A tryptophan in a loop between helices gives this target, an actinomycete WXG100 family type VII secretion target, the W of its family name. Beside that loop runs a long, largely hydrophobic helical surface, which a 93-residue minibinder meets with its third and fourth helices. Every structure and outcome here comes from computer prediction, with nothing measured in the laboratory.

Target: MAELVPNPLYVALRETLRTAEPMLTEVTNDFERQYRAFHSGRVWTGPVAQRFEEQLTLHHTRVRACADAVLSDLRRALANTPSEVTTEQARDIRARYGLS

Starting design: SLIDETIRVLERKKNHPAATPREKRLISEAIRAAKKRRDRPSSPLISEFFAPLYDELFQAIELAIESAIAATPEERRRHDEFIEMILSFLNAQ

The predicted pose of the binder on its target:
Amino acid sequence: MAELVPNPLYVALRETLRTAEPMLTEVTNDFERQYRAFHSGRVWTGPVAQRFEEQLTLHHTRVRACADAVLSDLRRALANTPSEVTTEQARDIRARYGLS
Amino acid sequence: SLIDETIRVLERKKNHPAATPREKRLISEAIRAAKKRRDRPSSPLISEFFAPLYDELFQAIELAIESAIAATPEERRRHDEFIEMILSFLNAQ
Repeated sequence: MAELVPNPLYVALRETLRTAEPMLTEVTNDFERQYRAFHSGRVWTGPVAQRFEEQLTLHHTRVRACADAVLSDLRRALANTPSEVTTEQARDIRARYGLS
Repeated sequence: SLIDETIRVLERKKNHPAATPREKRLISEAIRAAKKRRDRPSSPLISEFFAPLYDELFQAIELAIESAIAATPEERRRHDEFIEMILSFLNAQ
């Protein structure tokens, strides 16, 4: 009867998701904070100020979308990865993904 | 590749005569971060999931530097702070 051990890929995905959630939350909050700080100070009405505001809004939207995709993709991968595998499978998985 | 083009763009902007000493330091840090991502043999797992986010962050740095060079001194500080925030995230990885 084959012995089951924790799947190293599952463990790595779970740890990656655990560390990614606060980091991605922090970066999106920092973008939002910078956006609010720009607007709370003064409205610069010239074309340079307008272009900067448009660029900042665009980057905030794109970073948030990318951050959401990272989390969604990690959660999906975790849901599709068995939490335990045989010792031989674990060895093959470590080799394939460069895990310890 | 996209990261190689990012590095070339950043190197050109580092030499821009209007770039301040602070911006030259920030650009140098961005180049180091981009080269680390390009050259570091990282886990395929991390690279696969995070690559699009890193690409967007580096493009955000490129655009912020371009905007800072064209900005008033007060607006330039905001751009520089924005770049520092992105680099802080990249360096925490």

Mutated positions belong to the binder, and the residues they touch belong to the target. Each mutant is built on the best design so far and compared with it.

## Positions 63 and 75

Problem: L63 rests on H59, while E75 grazes W44, V48 and A49. What follows from L to F at position 63 and E to S at position 75?

Solution: Predicted binding is essentially unchanged, so the starting design stays. F63 adds F52 and Q55, and S75 sits against W44, yet these contacts bring no net gain.

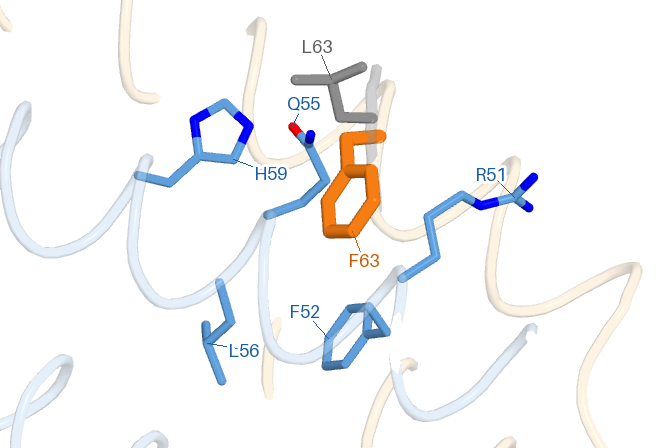
L to F at position 63 near target F52, Q55 and H59, with the old side chain gray, the new one orange and target residues blue. These views use one predicted model apiece and draw its polar contacts as dashes; a bond that most other predictions lack is treated as absent in the text.

## Positions 53 and 75

Problem: L53 lies against C66, and E75 skims W44. How does the binder fare with L to K at position 53 and E to A at position 75?

Solution: The mutant is far less likely to bind, by the model, and is dropped. No reliable complex emerges. Placing a charge in hydrophobic surroundings at 53 is the probable cost, though neither mutation is tested alone.

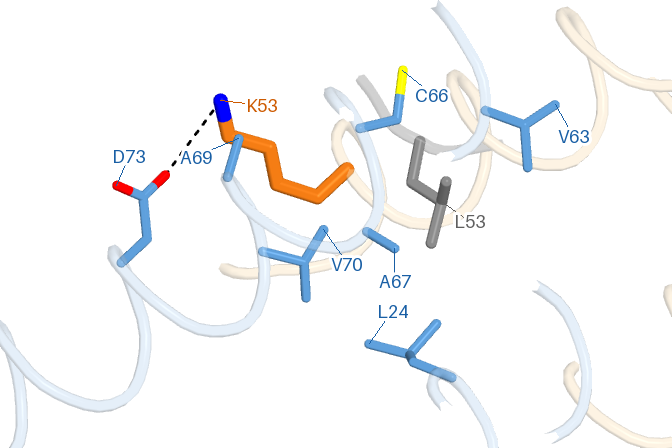
L to K at position 53, with target V63, C66 and V70.

## Positions 60 and 85

Problem: A60 touches H59, and M85 covers D30 and F31. What comes of A to L at position 60 and M to Y at position 85?

Solution: The pair is predicted to diminish binding and is not kept. L60 reaches F31, but Y85 and the binder's I86 both lose it. The bulkier side chains may compete for room around that ring.

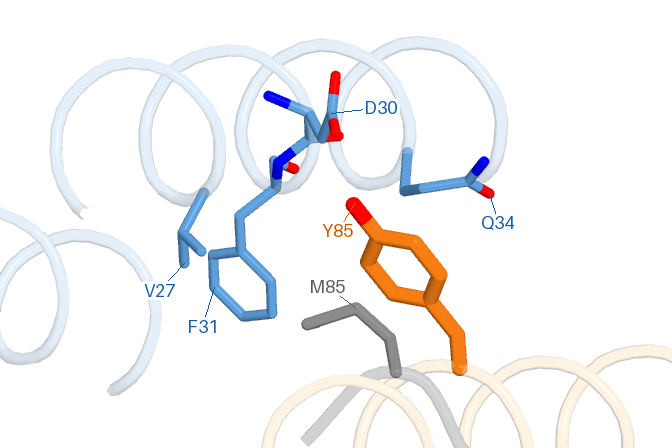
M to Y at position 85, with target D30, F31 and Q34.

## Positions 45 and 60

Problem: L45 nestles among L9, A12 and L13, and A60 meets H59. What happens with L to F at position 45 and A to V at position 60?

Solution: This is computed to be favorable and becomes the best design so far. F45 contacts L9 and Y97, while V60 adds F31. The binder's I46 gains L13 and T16, and its F50 gains T16, although its I86 loses F31. Valine may fill a small gap, but the credit cannot be divided.

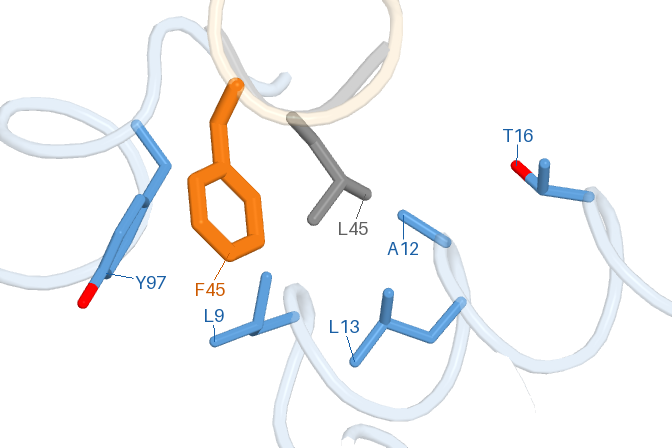
L to F at position 45, with target L9, L13 and Y97.

## Positions 53 and 79

Problem: L53 contacts V63 and C66, and H79 sits among F38, W44 and F52. What about L to F at position 53 with H to G at position 79?

Solution: Expected binding holds level, and the mutant is set aside. F53 spreads over L24, V27, C66 and A67, whereas G79 makes no lasting contact. A gain may be cancelling a loss.

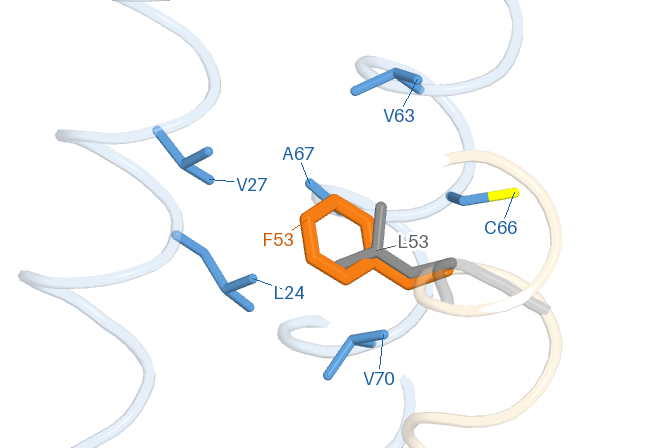
L to F at position 53, with target L24, V27, C66 and A67.

## Positions 82 and 92

Problem: F82 is surrounded by F31, Q34, F38 and L56, while A92 brushes M23. What results from F to Y at position 82 and A to D at position 92?

Solution: A weaker binder is expected, so neither is retained. Y82 trades F38 for F52 and hydrogen bonds to the backbone of Q34 and Y35, while D92 still only brushes M23. Those bonds may not repay the cost of burying a hydroxyl.

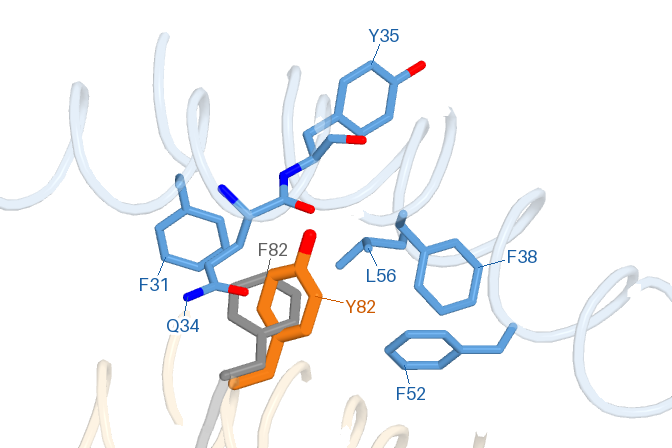
F to Y at position 82, with target F31, Q34, Y35 and F38.

## Positions 57 and 70

Problem: L57 leans on F31 and V63, and A70 on V48. How do L to Y at position 57 and A to V at position 70 play out?

Solution: They are predicted to diminish binding sharply and are discarded. Y57 exchanges F31 for V27, the new valine keeps V48, and the binder's H79 loses F38. Tyrosine's hydroxyl may sit poorly among these nonpolar neighbors.

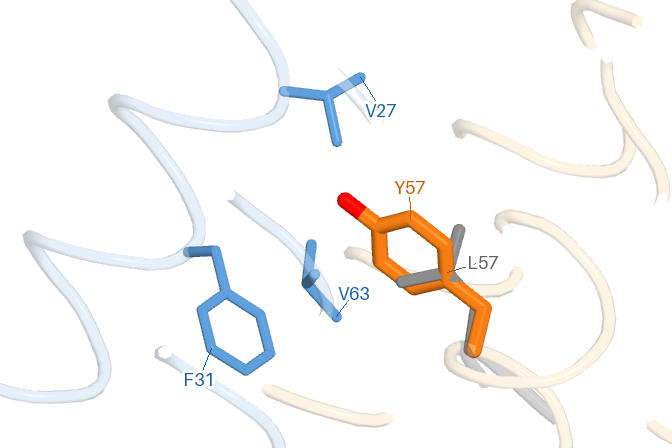
L to Y at position 57, with target V27, F31 and V63.

## Positions 66 and 82

Problem: E66 forms a salt bridge with R51, and F82 occupies the pocket between F31 and F38. What follows from E to Q at position 66 and F to Q at position 82?

Solution: The mutant is computed to be very unfavorable and is abandoned. The model cannot place it with confidence. Losing the charge pair, the buried ring or both could be responsible.

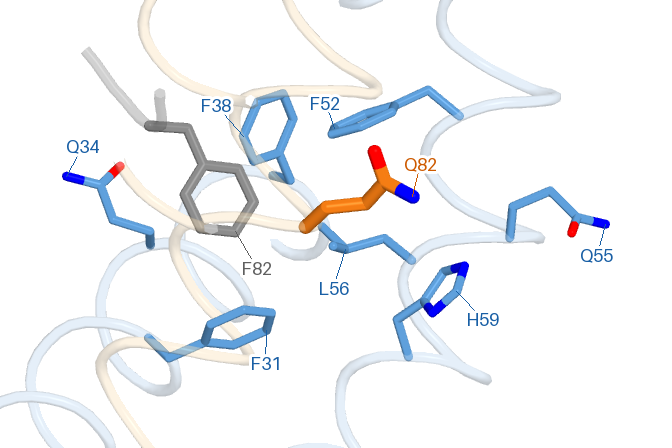
F to Q at position 82, overlaid on the earlier design's pose, with target F31, F38 and L56.

## Positions 49 and 85

Problem: F49 spans L13, D73, L74 and A77, while M85 touches D30 and F31. What do F to H at position 49 and M to L at position 85 do?

Solution: By the model, this mutant is less likely to bind, and it goes no further. H49 keeps only D73, and L85 only D30. The binder's I46 and F50 also shed contacts, suggesting that histidine is too polar to hold this end down.

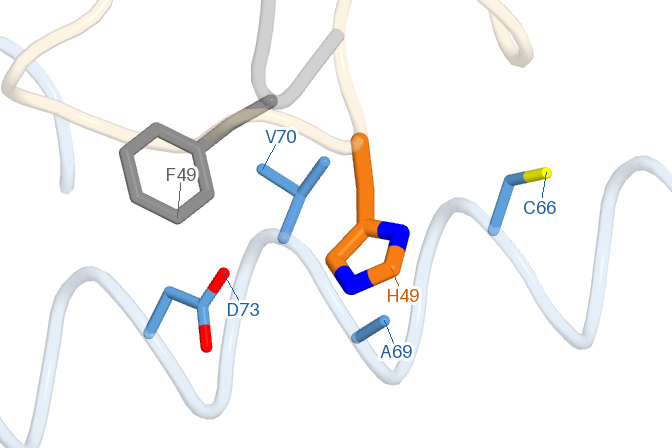
F to H at position 49, with the old binder overlaid on the new pose, beside target V70 and D73.

## Positions 70 and 75

Problem: A70 touches V48, and E75 lies against W44. What is the effect of A to Q at position 70 and E to Y at position 75?

Solution: Together they are predicted to boost binding, giving a new best design so far. Q70 retains V48. Y75 presses against R42 and W44 and hydrogen bonds to the R42 backbone. Tyrosine plausibly suits a loop offering both an aromatic ring and exposed backbone, though Q70 may contribute.

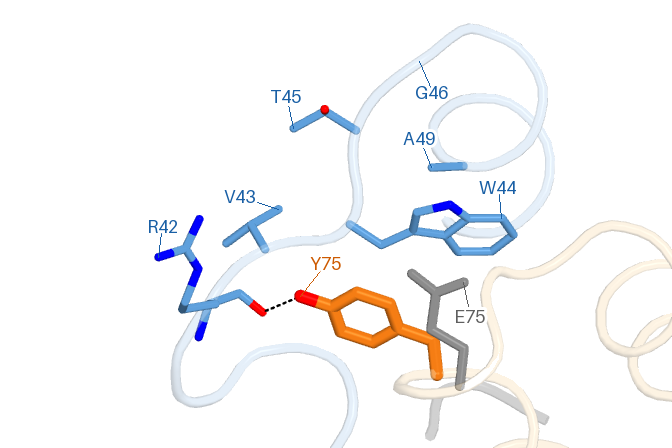
E to Y at position 75, with target R42, V43 and W44.

## Positions 49 and 50

Problem: F49 covers L13, D73, L74 and A77, and F50 covers T16, A20, V70 and L74. What happens with F to V at position 49 and F to H at position 50?

Solution: A much weaker binder is expected, and both mutations are dropped. V49 reaches just V70 and L74, and H50 just V70. This broad patch apparently needs large hydrophobic side chains.

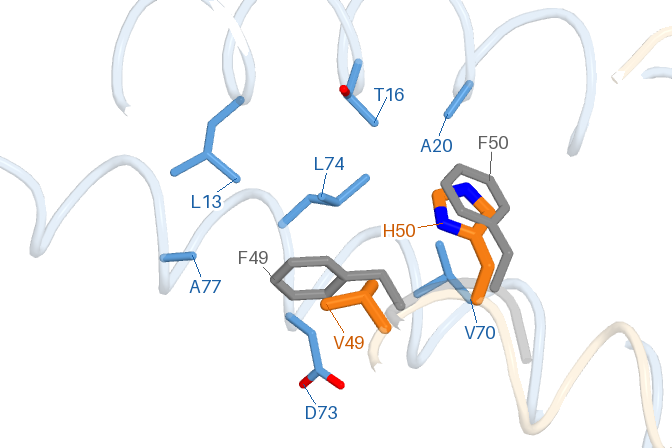
F to V at position 49 and F to H at position 50, with target L13, V70 and L74.

## Positions 56 and 71

Problem: E56 hydrogen bonds to H59 and lies along R62, while A71 touches W44. What comes of E to N at position 56 and A to L at position 71?

Solution: The computed effect is strongly unfavorable, so the pair is left behind. No dependable binding mode is found. Shorter, uncharged asparagine may miss H59, or leucine may crowd W44.

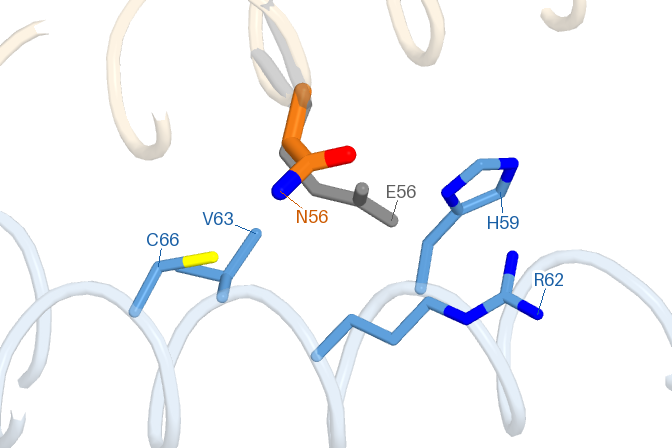
E to N at position 56, overlaid on the earlier design's pose, with target H59 and R62.

## Positions 60 and 75

Problem: V60 sits between F31 and H59, and Y75 holds R42 and W44. How do V to I at position 60 and Y to V at position 75 fare?

Solution: The model rates binding far less likely, and neither is kept. I60 has the same partners as before, but V75 retains only W44. The binder's L57, Q59 and A71 each lose a contact. The missing ring and hydrogen bond probably matter, though isoleucine may also be too bulky.

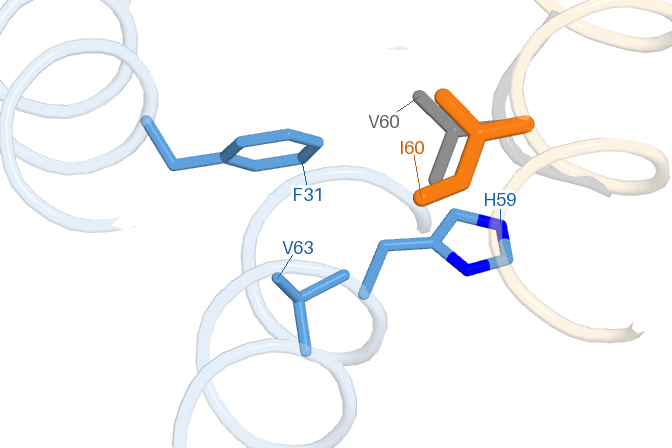
V to I at position 60, with target F31, H59 and V63.

## Positions 45 and 64

Problem: F45 contacts L9 and Y97, while A64 hardly reaches F52. What results from F to L at position 45 and A to L at position 64?

Solution: This mutant is expected to be a stronger binder and becomes the best design so far. L45 regains A12 and L13, and L64 meets both F38 and F52, likely filling space that alanine leaves empty. Gains have now accompanied both directions of the swap at 45, hinting that the partner mutations matter more.

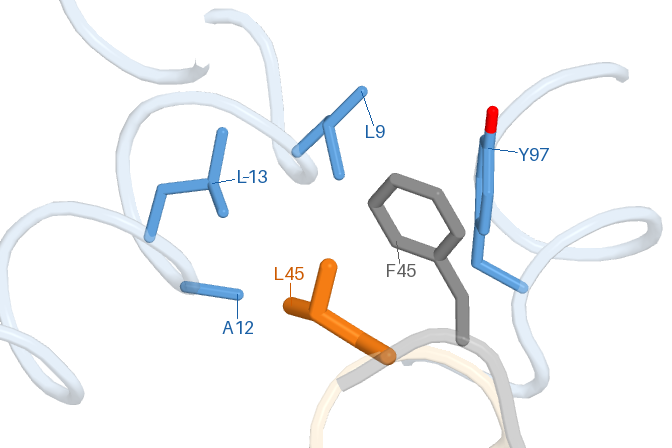
F to L at position 45, with target L9, A12 and L13.

## Positions 56 and 93

Problem: E56 hydrogen bonds to H59 beside R62 and V63, and Q93 touches M23. What about E to R at position 56 with Q to Y at position 93?

Solution: These mutations are predicted to diminish binding greatly and are discarded. The model settles on no trustworthy complex. Repulsion from R62 is a plausible cause, and both replacements of E56 remove its negative charge.

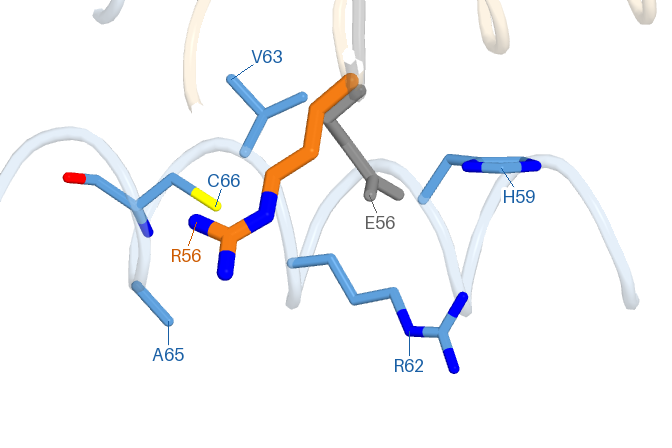
E to R at position 56, overlaid on the earlier design's pose, with target H59 and R62.

## Positions 57 and 93

Problem: L57 contacts F31 and V63, and Q93 rests on M23. What follows from L to F at position 57 and Q to N at position 93?

Solution: Computed binding barely moves, so the best design so far stands. F57 adds V27 while keeping both partners, and N93 keeps M23. A ring seems to fit at 57, which points to the hydroxyl, or the accompanying valine at 70, in the earlier tyrosine mutant.

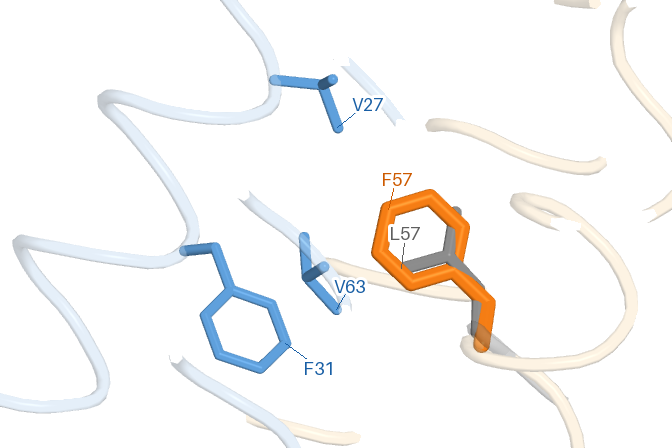
L to F at position 57, with target V27, F31 and V63.

## Positions 86 and 89

Problem: I86 grazes F31, and F89 lies across M23 and V27. What do I to V at position 86 and F to V at position 89 do?

Solution: Their effect is computed to be unfavorable, and they are not carried forward. V86 has no persistent contact, V89 keeps only V27, and the binder's Q93 leaves M23. Valine is probably too short to cover this surface.

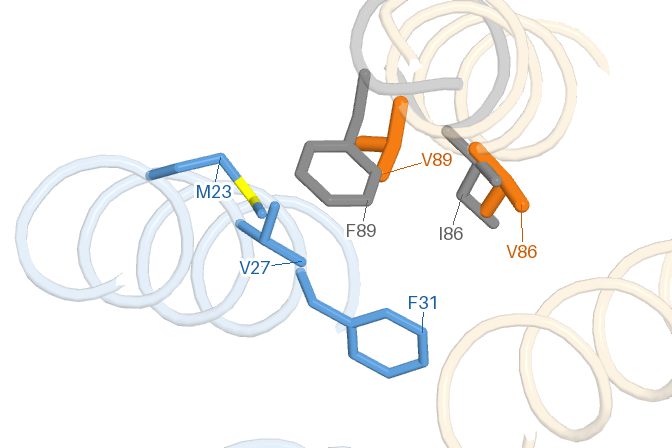
I to V at position 86 and F to V at position 89, with target M23, V27 and F31.

## Positions 43 and 93

Problem: S43 skims Y97, and Q93 touches M23. What happens with S to N at position 43 and Q to R at position 93?

Solution: The mutant is about equally likely to bind, by the model, and is not adopted. N43 only brushes Y97 and L99, and R93 has no stable partner. Both positions appear peripheral.

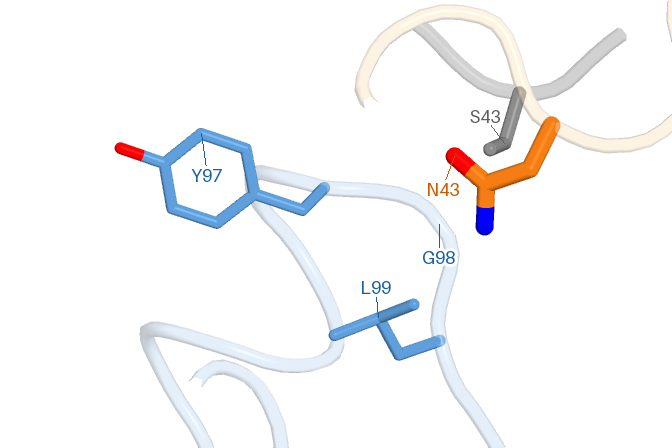
S to N at position 43, with target Y97 and L99.

## Positions 75 and 82

Problem: Y75 contacts F38, R42, V43 and W44 and hydrogen bonds to the V43 backbone. F82 sits among F31, Q34, F38 and L56. What comes of Y to Q at position 75 and F to K at position 82?

Solution: A far weaker binder is expected, and the mutant is dropped. Q75 keeps just F38 and W44. K82 forms a salt bridge with D30 but leaves F38 and L56, and the binder's L64, R78 and H79 also lose F38. One charge pair seemingly cannot replace so much aromatic packing.

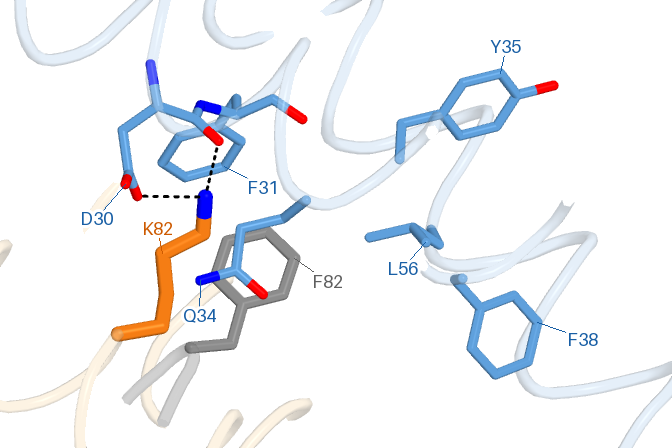
F to K at position 82, with target D30, F31 and F38.

## What the target wants

The best design overall carries V60, L64, Q70 and Y75, with position 45 back at leucine. It is predicted to bind far better than the start, through a confidently modelled interface.

Final design: SLIDETIRVLERKKNHPAATPREKRLISEAIRAAKKRRDRPSSPLISEFFAPLYDELFQVIELLIESAIQATPEYRRRHDEFIEMILSFLNAQ

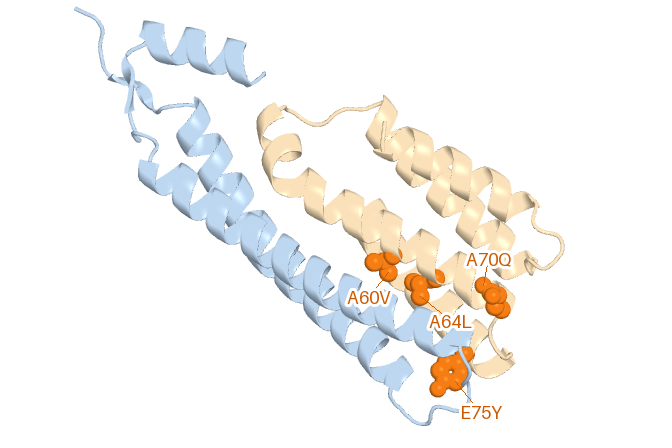
The final complex, with the target pale blue, the binder pale orange and side chains that differ from the start as orange spheres.

The predictions favor a long hydrophobic stripe on the binder, though paired mutations leave each residue's share uncertain. F49 and F50 cover the target's L13, V70 and L74, positions 45, 53 and 57 accept leucine or phenylalanine, and compact V60 meets the target's F31. The binder's L64 and F82 pack around the target's F38, while M85 and F89 extend the cover toward its M23.

Polar groups are favored where they have a matching partner: the binder's E56 beside the target's H59 and R62, and its Y75 against the W44 loop and its backbone. The predictions argue against charge at 53, polar groups at 49, 50, 57 or 82, losing the acid at 56, and shrinking the rings at 49, 75 or 89.